The target was the tRNA (guanosine(46)-N7)-methyltransferase TrmB from Actinomycetes, or possibly one domain of it: MTAGQARAWERHWARLGRELTELPAGPLDLAGWFGRSAPVVLEIGSGMGETTAQLAAAEPEVNYLAVEVYRPGLAQLMMRAEASGLTNLRLVRGDAVVLLDEHIAPGSLAEVRIFFPDPWPKKKHHKRRLIQPDFVGLVATRLAPGGLLRLATDWEHYAVQMRDVCEAEPRLGNVYGGWAPRPEWRRVTKFEGRARDAGRISRDLVFERRT

The starting design was a 67-residue minibinder with two helices: MSRSSRAEAVLQRDLRRAIRVLLPQFAAFVQKNKDGEDSFAVFLKFFSKLFKISDRYREFFRRRRRR

The site combined charged and nonpolar surfaces. The binder's first helix ran from the target's E208, past L148, V175 and Y176, then past E111, R113 and R150, to W185 and residues 54 to 61. Its second helix lay against the target's Y176, P181 and E184.

All structures and binding effects described here were computed, not measured. Each variant was compared with its parent, the best design up to that point.

## Variant 1: R17Q, Q25E, R64D

With R17Q, Q25E and R64D, predicted binding was unchanged, and the parent was kept. In the first helix, R17 had formed a salt bridge with the target's E59 but also sat near its like-charged R113 and R150. Glutamine gave up both attraction and repulsion while still touching E59 and W185. E25 gained a hydrogen bond to the target's Q54 and a salt bridge with R187, whereas D64, in the second helix, lost a hydrogen bond to the target's Y176 backbone. Gains and losses may have cancelled.

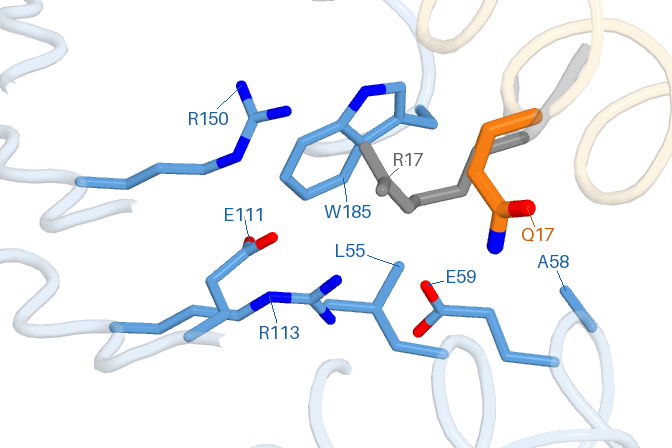
R17Q near the target's E59, R113, R150 and W185, with the old side chain in gray, the new one in orange and target residues in blue. Here and below, any dashes link polar atoms that lie close in one sampled model; the text follows the consensus of the predictions, so the two can differ.

## Variant 2: R6P, D14S

The modelled interface deteriorated with R6P and D14S, and the parent stayed. The variant could not be placed reliably on the target. Both substitutions removed first-helix salt bridges, from R6 to the target's E208 and from D14 to its R150. Proline also tends to disrupt helices, so either change could have been responsible.

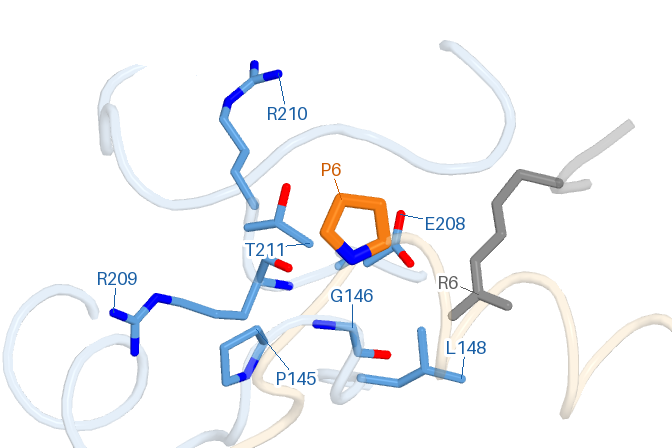
R6P laid onto the parent's pose, near the target's G146, L148 and E208.

## Variant 3: R13L, N33G, F46Y

R13L, N33G and F46Y had no net predicted effect and were not retained. Leucine abandoned the salt bridge between R13 and the target's E111, while Y46 in the second helix gained contact with the target's F191. Position 33 stayed off the interface. Either the salt bridge mattered little or the aromatic contact compensated for it.

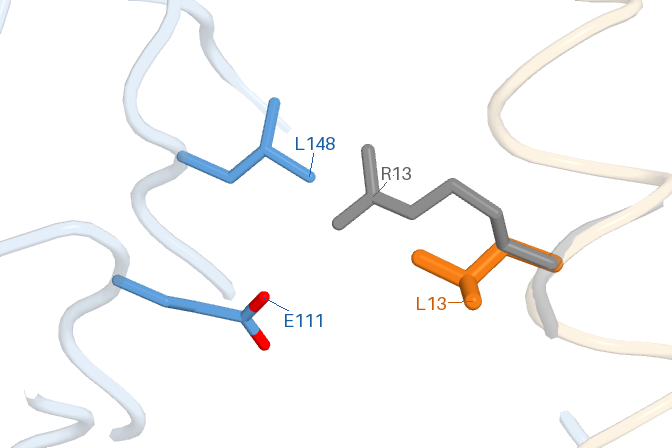
R13L beside the target's E111 and L148.

## Variant 4: R3F, F60I

Predicted affinity held steady with R3F and F60I, so the parent remained. Near the binder's N terminus, R3 had rested against the target's G177, whereas phenylalanine only grazed N174 and V175. In the second helix, F60 had covered the target's Y176, W179, A180 and P181, and the smaller isoleucine kept only P181. The ring's broad contact appeared dispensable, although a new contact between the binder's Y57 and the target's E184 may have helped.

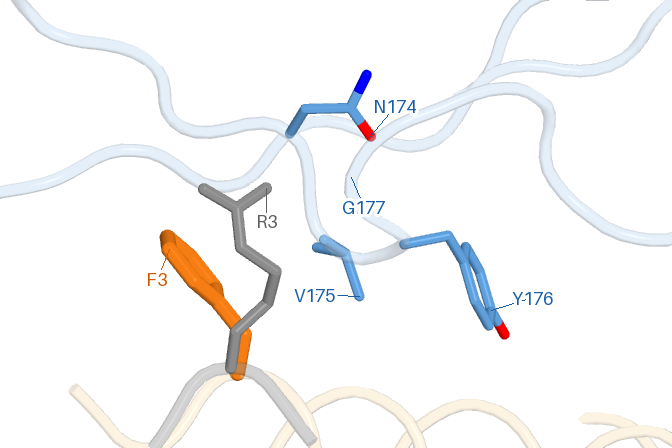
R3F alongside target residues N174 to G177.

## Variant 5: K49R, R64F

The combination of K49R and R64F left predicted binding where it was and was set aside. K49 had made no lasting contact, and arginine merely brushed the target's E184. F64 lost the hydrogen bond to the target's Y176 backbone and found no stable replacement. As in variant 1, that bond seemed expendable.

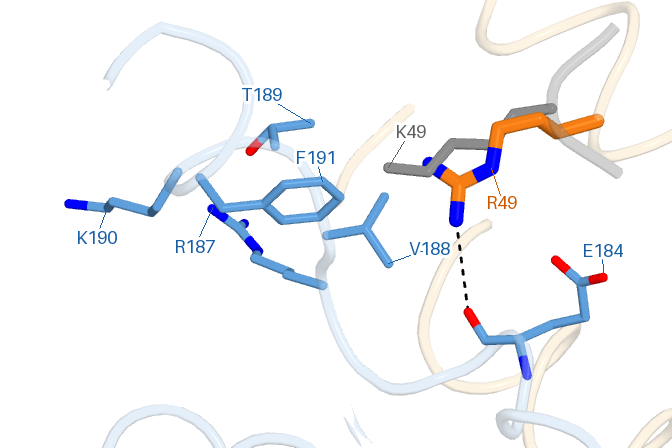
K49R near the target's E184 and residues R187 to F191.

## Variant 6: L22I, R56M

L22I with R56M was neutral in the prediction, and the parent was unchanged. I22 in the first helix gained a nonpolar contact with the target's V188, and the binder's K45 reached the target's F191. Methionine in the second helix could not maintain the salt bridge from R56 to the target's E184. The added packing may have offset this loss.

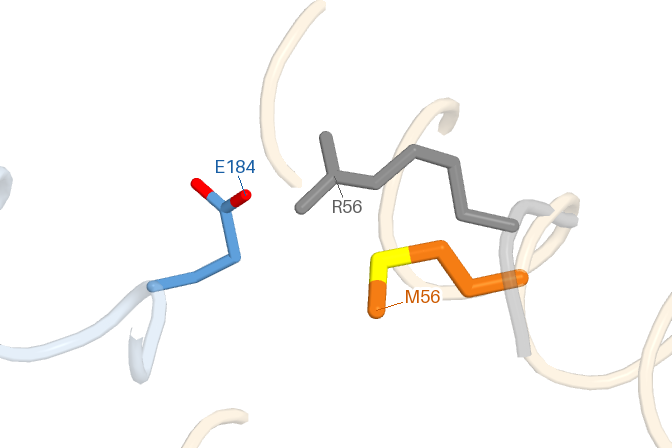
R56M beside the target's E184, with the parent laid onto the variant's pose.

## Variant 7: F61L, R64F

The modelled interface improved with F61L and R64F, and this variant became the parent. F61 had only skimmed the target's Y176, and leucine withdrew from it, while F64 now lay against that tyrosine. The binder's D14, A18 and Q25 also gained contacts with the target's W185, E184 and K190, respectively. Because R64F had brought no gain alongside K49R, the smaller residue at 61 may have helped the ring at 64 settle, but neither substitution was tested alone.

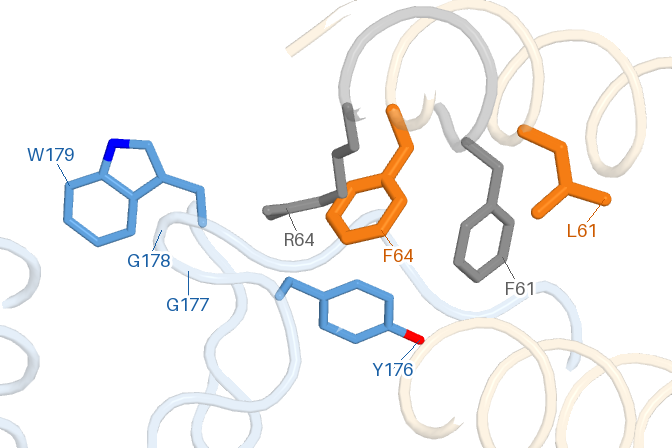
R64F and F61L near target residues Y176 to W179.

## Variant 8: R17E, R67Y

Predicted affinity fell sharply with R17E and R67Y, which were discarded. No dependable binding pose emerged. The terminal R67 had hardly contacted the target, making position 17 the likelier cause. Glutamate there would replace the salt bridge to the target's E59 with repulsion and put a negative charge against L55 and W185, costs that the target's nearby arginines might not repay.

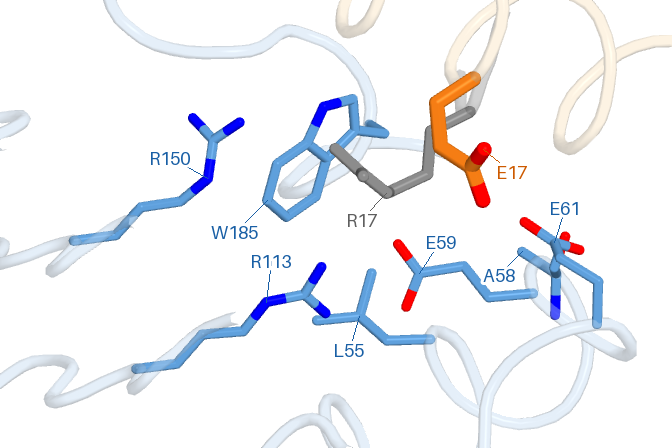
R17E among the target's L55, E59, R113, R150 and W185.

## Variant 9: R17L, P24L, K49R

The variant carrying R17L, P24L and K49R was predicted to bind more tightly and replaced the parent. L17 kept the contacts with the target's L55, E59 and W185, added A58, and carried no charge to repel R113 and R150. A largely nonpolar environment would fit this result as well as those with glutamine and glutamate.

P24 had made no stable contact, whereas L24 met the target's A57 and A58 and probably suited the helix better. R49 lost the contact that lysine had made in the parent with the target's F191. The two leucines were thus the plausible contributors, though their effects could not be separated.

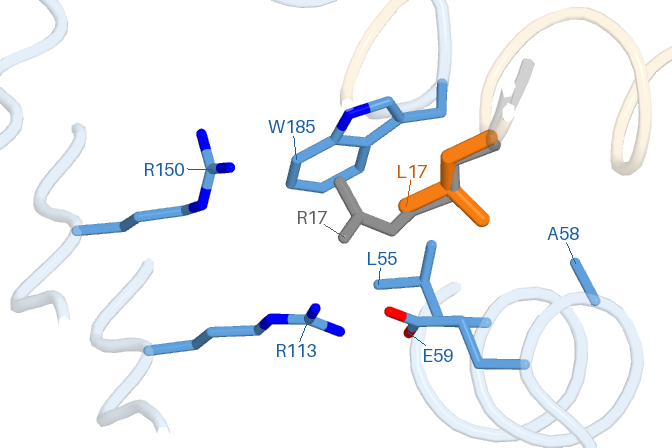
R17L beside the target's L55, A58, E59 and W185.

## Variant 10: R6M, L11V

R6M and L11V reduced predicted binding and were not carried forward. Methionine touched the target's L148, V175 and E208 but lost both the salt bridge to E208 and a hydrogen bond to the G146 backbone. V11 made firmer contact with the target's Y176 than leucine had, although the binder's A7 lost its own contact there. Together with variant 2, this suggested that nonpolar contact was a poor substitute for the charge pair at position 6.

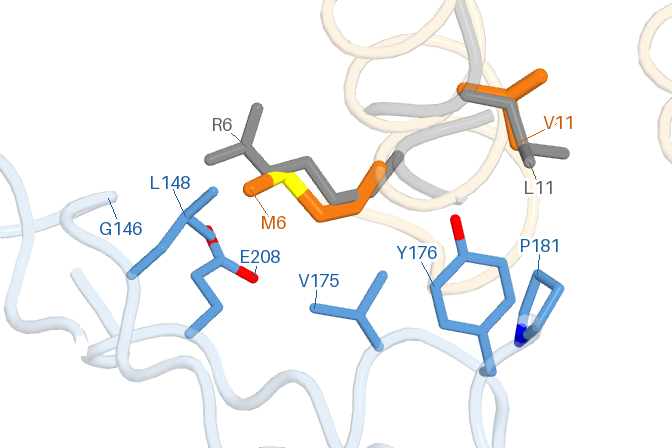
R6M and L11V near the target's L148, V175, Y176 and E208.

## Variant 11: V10Y, R20W

The predicted effect of V10Y and R20W was strongly negative, and the parent stood. The binder's position became uncertain. V10 had nestled among the target's L148, V175 and Y176, where tyrosine may have been too bulky. Further along the first helix, tryptophan could not reproduce R20's salt bridge to the target's E61 and probably lost its hydrogen bond to the A58 backbone.

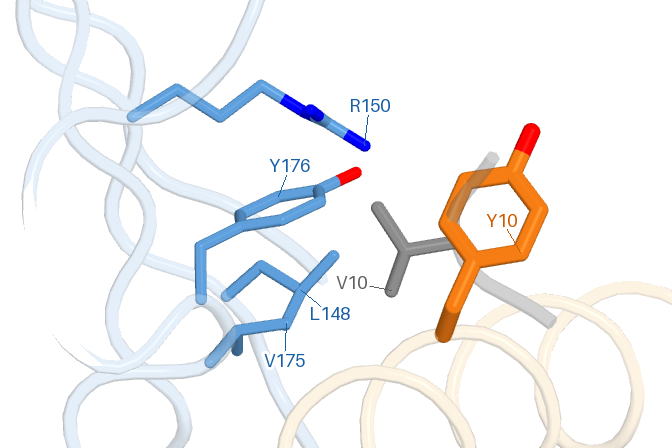
V10Y among the target's L148, R150, V175 and Y176.

## Variant 12: V10A, A18M

With V10A and A18M, the binder was predicted to bind much more weakly, and the parent was retained. No reliable complex was obtained. Alanine may have underfilled the nonpolar patch occupied by V10, while methionine may have crowded the target's E184 and W185, against which A18 had fitted. This result and the previous one were consistent with a need for intermediate size at position 10, though neither isolated it.

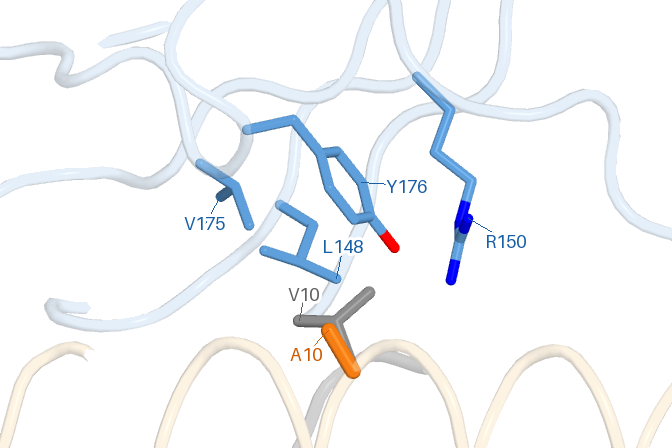
V10A laid onto the parent's pose, near the target's L148, V175 and Y176.

## Variant 13: R13L, F64L

R13L and F64L made no appreciable difference to predicted binding and were dropped. Removing R13 eliminated its salt bridge to the target's E111 but also its proximity to the target's R113 and R150, a roughly even trade that would also fit variant 3. F64 had been only lightly touching the target's Y176 in this parent, so little was lost when leucine made no contact.

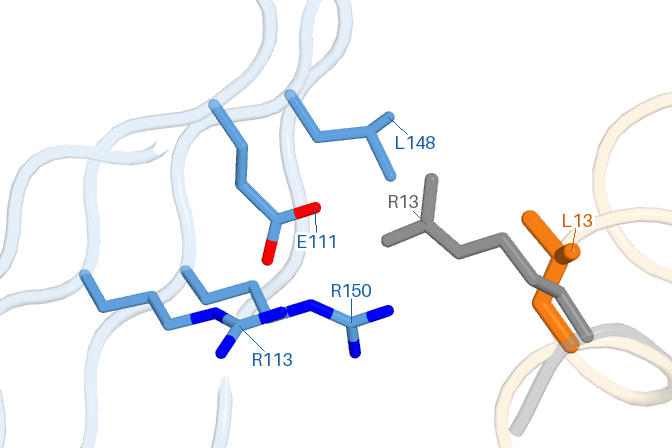
R13L near the target's E111, R113 and R150.

## Variant 14: R3Y, A7L, F60M

The modelled interface neither improved nor deteriorated with R3Y, A7L and F60M, leaving the parent in place. Y3 only grazed the target's V175, which arginine had contacted along with G177. L7 touched the target's Y176 just as alanine had, and M60 kept P181 but lost Y176. Positions 3 and 60 again appeared tolerant, although new contacts elsewhere, including the binder's F29 with the target's E192, may have masked small losses.

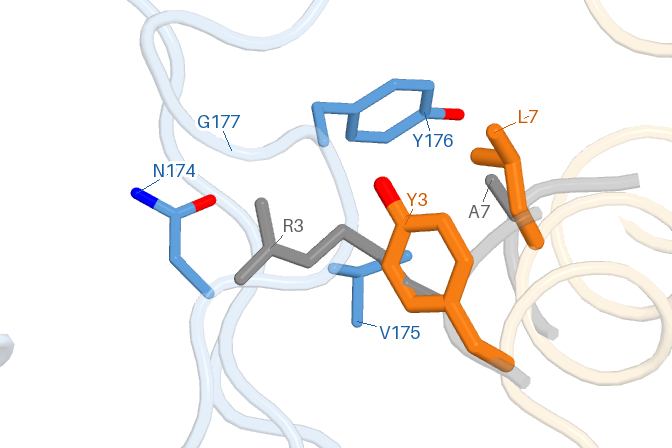
R3Y and A7L alongside target residues N174 to G177.

## Variant 15: A7I, A41E

Predicted affinity rose with A7I and A41E, and both passed into the new parent. Whereas A7 had touched only the target's Y176, I7 reached V175 as well. Its branch close to the backbone may have suited this nonpolar surface better than leucine's shape had. Position 41, in the second helix, made no contact before or after. The binder's Q25 also gained hydrogen bonds to the target's V188 and T189 backbone, so the benefit may not have been purely local.

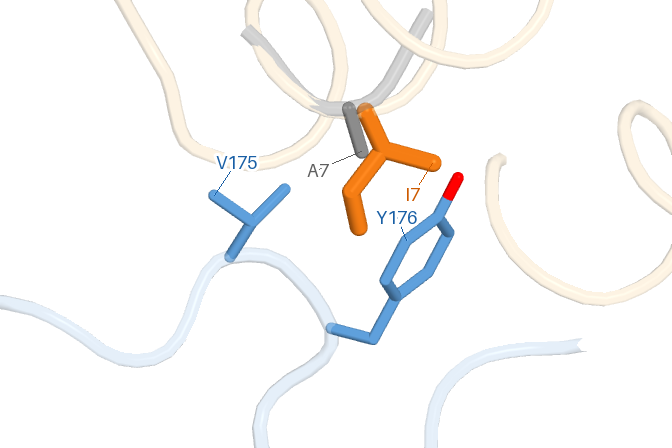
A7I beside the target's V175 and Y176.

## Variant 16: R3Q, R20M, E37K

R3Q, R20M and E37K had a negative predicted effect, and the parent was kept. Q3 gained a hydrogen bond to the target's V175 backbone, where arginine had made only glancing contact. M20 still touched the target's A58 but lost the hydrogen bond to its backbone and the salt bridge to E61. Position 37, in the binder's loop, stayed clear of the target. Since position 3 had tolerated other residues, the loss of R20 was the likeliest explanation.

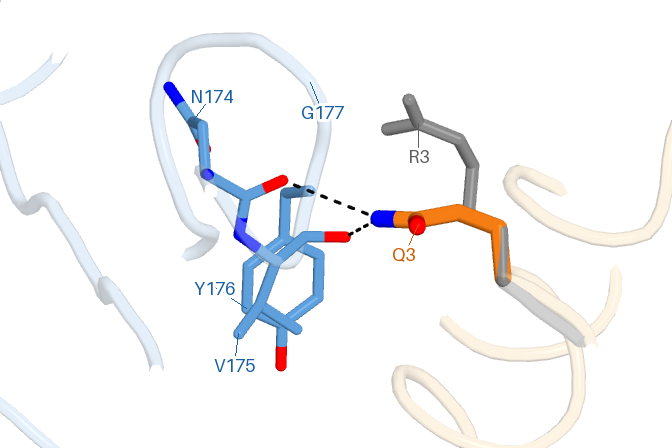
R3Q near target residues N174 to G177.

## Variant 17: R3Q, R20M

With only R3Q and R20M, predicted binding was greatly reduced, and the parent again remained. Q3 and M20 behaved as before, and the binder's V21 and L22 lost contact with the target's W185 and F191, respectively. The result showed that E37K was not needed for the decline and again pointed toward R20. The contacts did not explain why including the distant K37 had softened the loss.

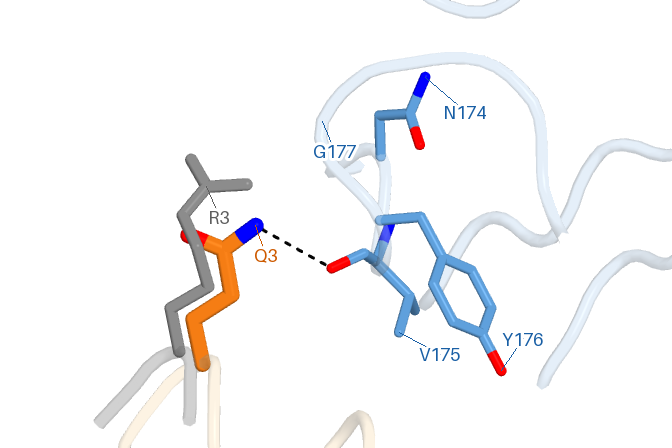
R3Q with the target's N174, V175, Y176 and G177.

## The resulting design

The best design overall was variant 15: MSRSSRIEAVLQRDLRLAIRVLLLQFAAFVQKNKDGEDSFEVFLKFFSRLFKISDRYREFLRRFRRR

It carried A7I, R17L, P24L, A41E, K49R, F61L and R64F. Its interface was modelled with confidence, and its predicted binding was greatly improved over that of the starting design.

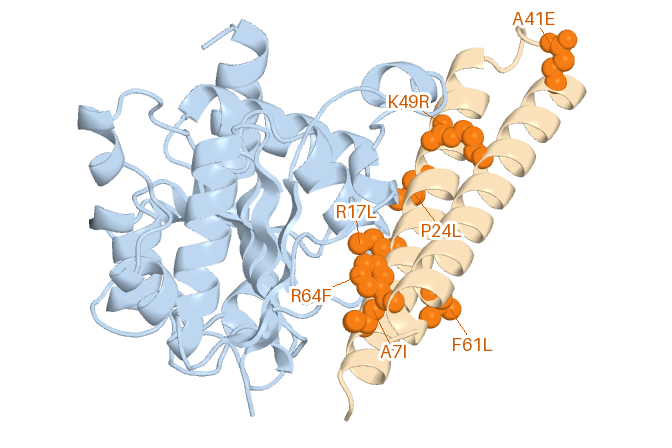
The whole final complex, with the target in pale blue, the binder in pale orange and side chains that differ from the start as orange spheres.

## What the target favored

The predictions favored a first helix with closely fitting nonpolar side chains: isoleucine at 7 and valine at 10 against the target's L148, V175 and Y176, leucines at 17 and 24 around its A58, and a small residue at 18 beside its E184 and W185. They also favored keeping the binder's R6, D14 and R20, paired with the target's E208, R150 and E61. The evidence was strongest for R20, although all substitutions were made in combination.

In the final model, the binder's Q25 hydrogen-bonded to the target's Q54 and the backbone of V188 and T189, while its L22, F26, F29, K45, F46 and R49 gathered around the target's F191. Binder positions 3, 13, 56, 60 and 64 were more permissive. The changes to avoid, judging by these predictions, were glutamate at 17, proline at 6, a much larger or smaller residue at 10, added bulk at 18, and uncharged replacements for R6, D14 or R20.